Nanobody edits against a BrnT family toxin

A threonine on a strand of the target, a BrnT family toxin from a Bryobacterales bacterium, meets two loops of the starting nanobody at once. Both CDR2 and CDR3 pack against it, and CDR3 also hydrogen-bonds to its backbone. Every binding outcome here is computed from predicted structures, and nothing is measured.

Target: MSFVYEFEWDRSKASANVTKHAVDFKLAATVFKDPLAATIFDGDHSGDEQRWVTIGKDEDGRYILVVHTFQEVEPNRASVRIISARRPTKPEIAQYEETYQ

Starting nanobody: QVQLVESGGGVVQTGDSLMLSCTVSGHTSSIEAVGWFRQTPRKQREFVAAIFWTGGMTIYGNSVKGRFTVSRDNAKNMVYLRMNSLKPEDTAVYFCAVVPKGGLLRRRPSAFDYWGQGTQVTVSS

Numbering is sequential along each chain, with no antibody scheme. The threonine is target T39. Each mutant is built on the working design, the best so far, and compared with it.

1. Introduce R106Y/S110H and predicted binding declines. In CDR3, R106 has a salt bridge to target E98 and a hydrogen bond to the target's Q95 backbone. Tyrosine trades these for packing against target A38, Y96, T99 and Y100 and a bond to the Y96 backbone. Binder H110 reaches target T99 and Q101, while binder L104 loses Q95. The added contacts apparently do not repay the losses.

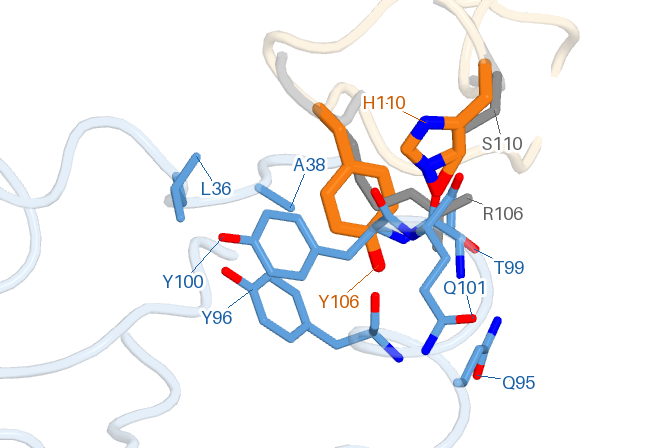
R106Y/S110H near target Q95, Y96, T99 and Y100, with old side chains gray, new ones orange and target residues blue. In every panel, a dashed line is a polar contact in that particular model; some don't hold up in repeat predictions, and the text doesn't count them.

2. Predicted binding after L104M/L105Y is sharply reduced. In the working design, CDR3's L104 lies against target A38, T39, I40 and Q95, and L105 pairs its backbone with that of target T39. The mutant has no reliable placement. The new shapes may disturb this pairing, but either edit could be responsible.

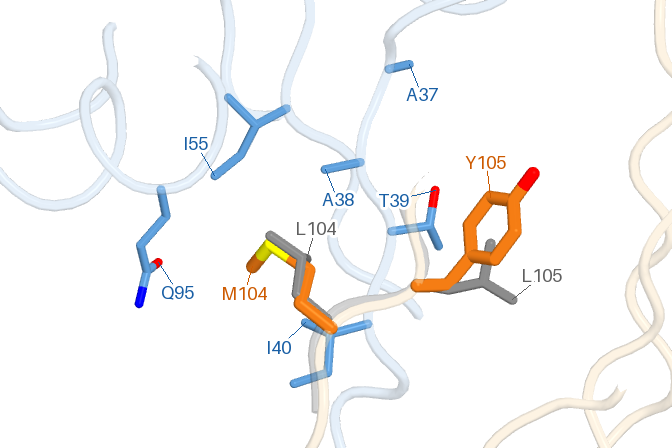
L104M/L105Y beside target A38, T39, I40 and Q95.

3. Predicted affinity for G55I/I59Q falls steeply. In CDR2, G55 only grazes target Q50 and W52, and I59 grazes target T39. These faint contacts do not explain why the mutant cannot be placed with confidence. Replacing a flexible glycine with a branched residue might strain the loop.

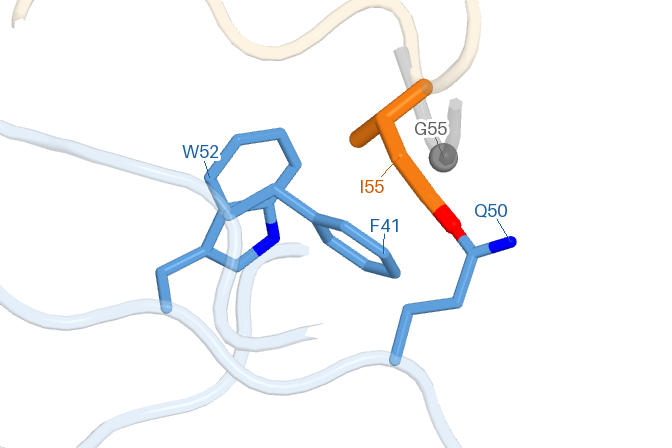
G55I near target F41, Q50 and W52.

4. After G55F/T58V, the binder is expected to hold the target about as tightly as the working design, which stays. Both CDR2 positions go from marginal contact to packing, F55 against target F41, Q50 and W52, and V58 against target F3 and F70. However, binder E32, F52 and T54 all lose their contacts with target F41, so gains and losses plausibly cancel.

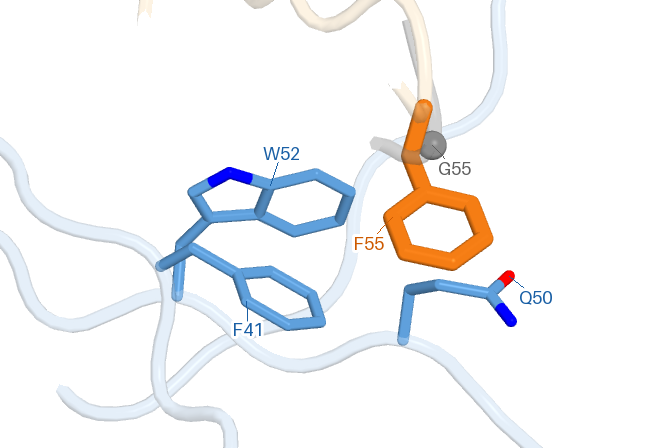
G55F beside target F41, Q50 and W52.

5. G102E/G103L is modelled as much looser than the working design. Both CDR3 glycines originally just brush target I40, and the mutant's position is uncertain. The pair may allow a bend leading into binder L104 and L105 that these replacements hinder.

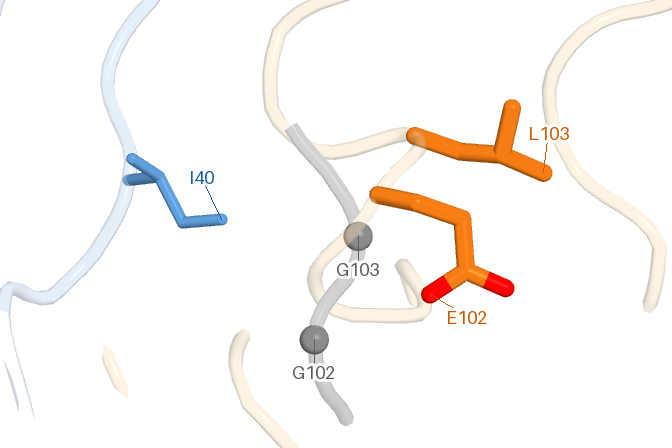
G102E/G103L near target I40, with the mutant overlaid on the earlier design's pose.

6. Between the working design and L104T/L105H, the better predicted binder is the working design, by far. No dependable complex emerges. Both leucines become more polar, which may suit the hydrophobic surface at target A38 and I40 poorly and unsettle the neighboring backbone bond.

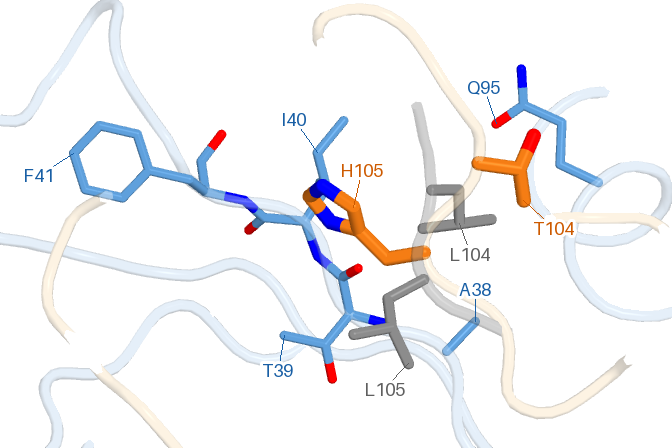
L104T/L105H near target A38, T39 and I40, overlaid on the earlier design's pose.

7. Introduce K101E/L104F and predicted binding improves. In CDR3, F104 keeps the leucine's partners and also reaches target I55, while binder R106 gains a hydrogen bond to target T99. Binder position 101 has no lasting contact with either charge. The larger ring probably fills the hydrophobic patch better, though an indirect effect of E101 remains possible. Both edits enter the working design.

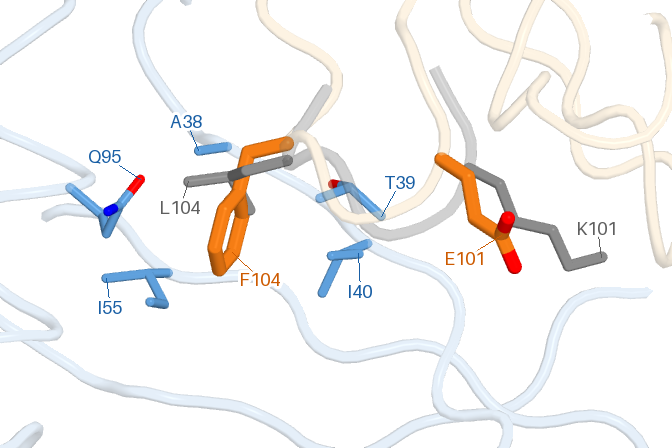
K101E/L104F with target A38, T39, I40, I55 and Q95.

8. Computed binding after M57R/R108N is greatly reduced, with no trustworthy pose. CDR2's M57 had nestled among target T39, W52, H68 and F70, whereas CDR3's R108 only skimmed target T99 and Y100. Putting a charge into the methionine's largely aromatic seat is the likelier cost.

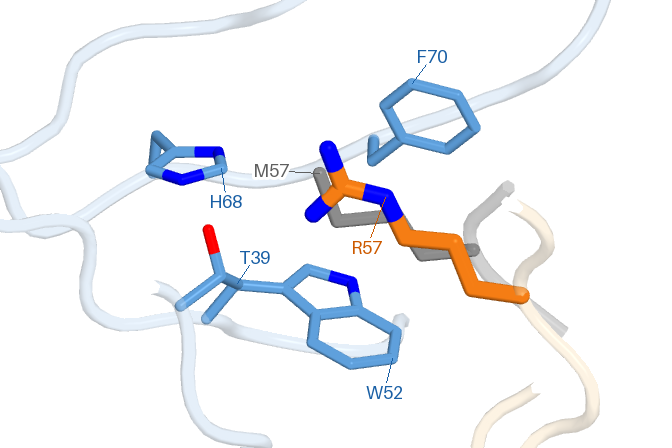
M57R among target T39, W52, H68 and F70.

9. Predicted affinity for P100R/R106Q goes up. In CDR3, Q106 keeps the packing against target A38 and exchanges the arginine's hydrogen bonds to target Q95 and T99 for bonds to the backbones of L36 and Y96. A shorter amide, able to donate and accept, may fit these groups better. Binder R108 gains a bond to the target's Y96 backbone, and binder F52 loses target F41. Binder position 100 has no steady contact before or after, but removing proline could alter the loop. Both edits are carried forward.

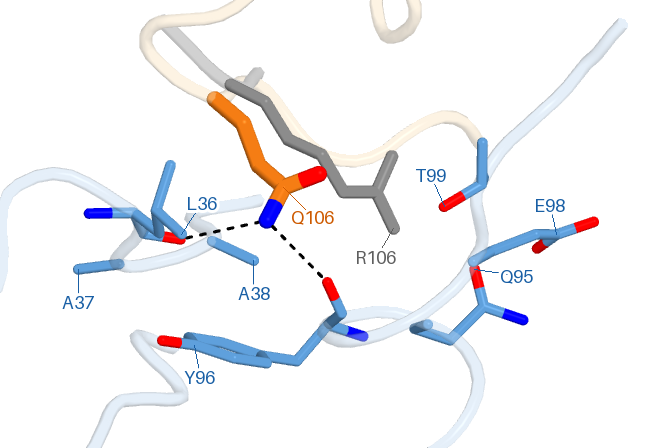
R106Q near target L36, A38, Q95, Y96 and T99.

10. After F52I/F104S, the binder is expected to hold on far more loosely than the working design, and its placement is unresolved. CDR2's F52 had covered target T39, I40 and W52, and CDR3's F104 the patch extending to target I55. Losing both rings presumably strips away much of the packing around the strand.

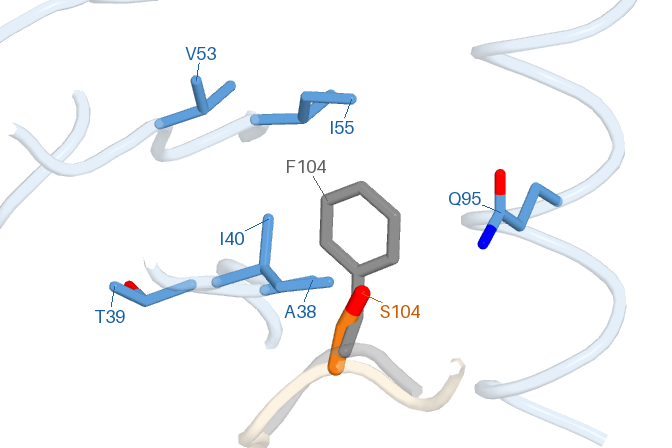
F104S beside target A38, T39, I40 and I55.

11. G103F/S110F is modelled as a much weaker binder. Beforehand, CDR3's G103 lightly touches target T39 and I40, and S110 has no persistent partner. Added rings might crowd the interface or reshape the loop, but without a credible pose the contacts offer no explanation.

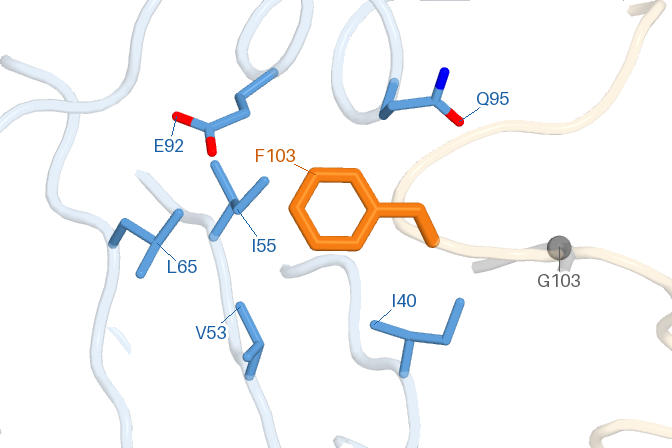
G103F near target I40, V53, I55 and L65, overlaid on the earlier design's pose.

12. Between the working design and F52L/T54D, the predictions strongly favor the working design. The mutant finds no convincing position. In CDR2, leucine offers less surface to target T39, I40 and W52, and aspartate puts a charge where threonine rested against target F41. Either could be costly.

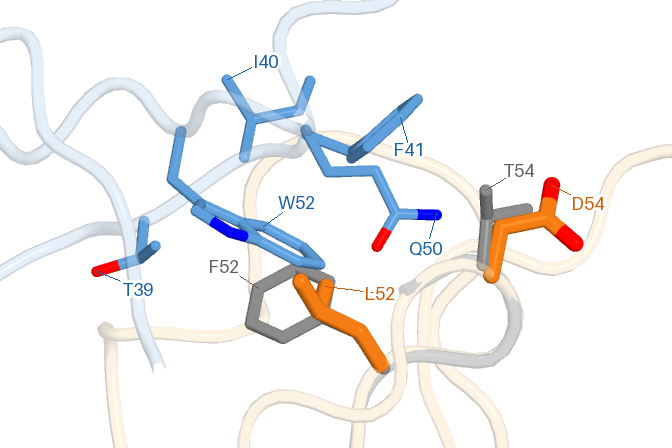
F52L/T54D near target T39, I40, F41 and W52, overlaid on the earlier design's pose.

13. Introduce R100P/F104L and predicted binding drops a long way. Both CDR3 positions revert to their starting residues. L104 retains target A38, I40 and Q95 but lacks the ring's contacts with T39 and I55, while binder position 100 still has no stable contact. This supports a role for the phenylalanine, although the restored proline may share the cost.

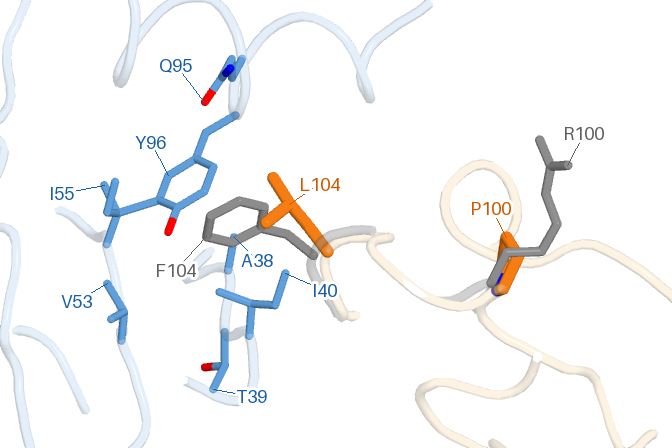
R100P/F104L with target A38, T39, I40, I55 and Q95.

14. Predicted binding after T54I/G103A is essentially unchanged. CDR2's I54 rests against target F41 as threonine did, suggesting that the hydroxyl is dispensable. CDR3's A103 only grazes target I40, much like the glycine. Neither edit is kept.

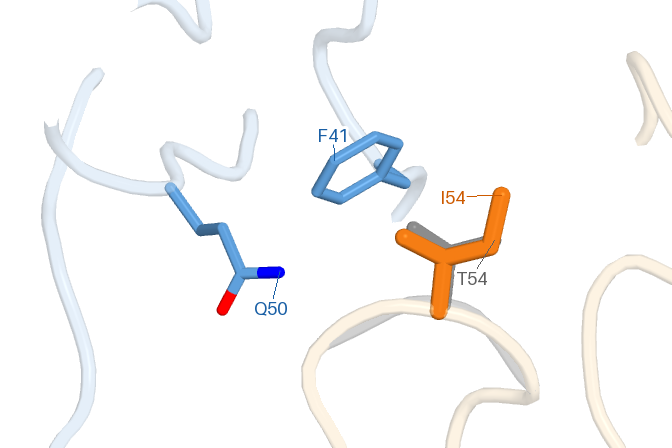
T54I beside target F41 and Q50.

15. Predicted affinity for G55Y/S110A goes down. CDR2's Y55 packs against target F41, Q50 and W52, but binder E32 loses its hydrogen bond to the F41 backbone and binder T54 loses its packing there. CDR3's A110, like the serine, makes no steady contact. As with G55F, the ring seems to displace existing interactions.

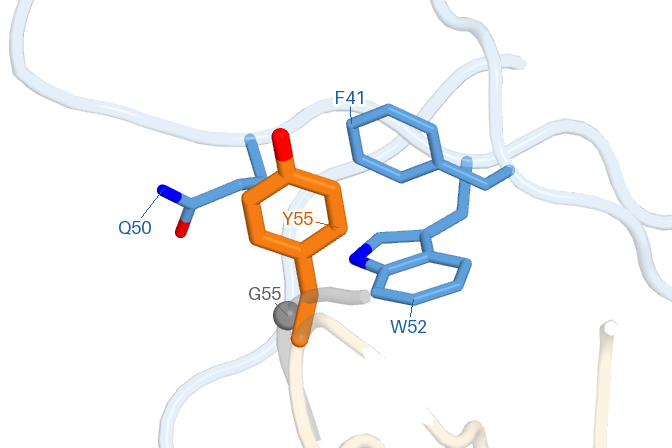
G55Y beside target F41, Q50 and W52.

16. After T58M/G103R, the binder is expected to hold on more tightly than the working design. CDR2's T58 scarcely reached target Y5 and F70. M58 packs against target F70 and E72 and uses its backbone to hydrogen-bond to target Y5, while CDR3's R103 merely brushes target I40. Methionine's longer reach is the more evident explanation, though the edits are not tested apart. Both are kept.

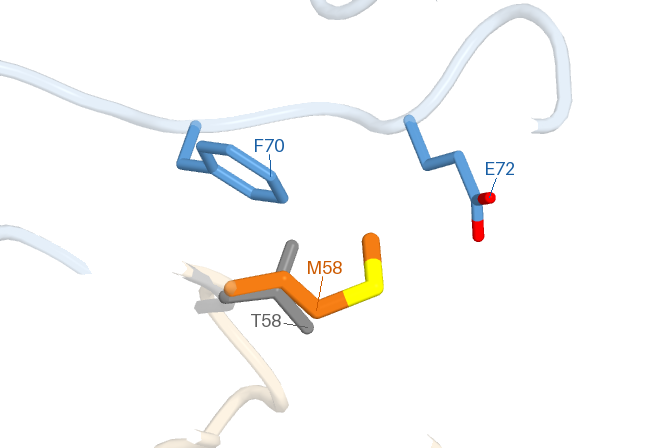
T58M beside target F70 and E72.

The best design overall carries T58M/P100R/K101E/G103R/L104F/R106Q. It is predicted to bind far better than the starting nanobody, with a confidently modelled interface.

Final nanobody: QVQLVESGGGVVQTGDSLMLSCTVSGHTSSIEAVGWFRQTPRKQREFVAAIFWTGGMMIYGNSVKGRFTVSRDNAKNMVYLRMNSLKPEDTAVYFCAVVREGRFLQRRPSAFDYWGQGTQVTVSS

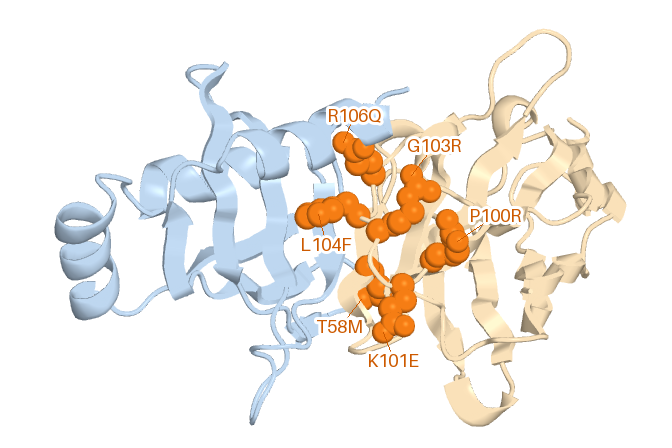
The whole final complex, with the target pale blue, the binder pale orange and side chains that differ from the start as orange spheres.

The predictions favor a binder that pairs its backbone at L105 with target T39 and surrounds that bond with hydrophobic packing. This means aromatic rings at binder 52 and 104, the latter reaching target I55, and methionines at binder 57 and 58 around target F70. Glutamine at binder 106 suits the backbones of target L36 and Y96. At the margins, binder E32 and either threonine or isoleucine at 54 engage target F41, and framework Y60 rests against target F3. Because the edits come in pairs, these individual preferences are inferences.

The predictions disfavor pairs that shrink binder 52 or 104, make 104 and 105 polar, or put a charge at 54 or 57. Rings at binder 55 add contacts at the expense of others. Bulk at binder 103 depends on context: arginine appears in the best design, while the leucine and phenylalanine mutants fare badly. New packing is best sought where it leaves the hold on the target strand intact.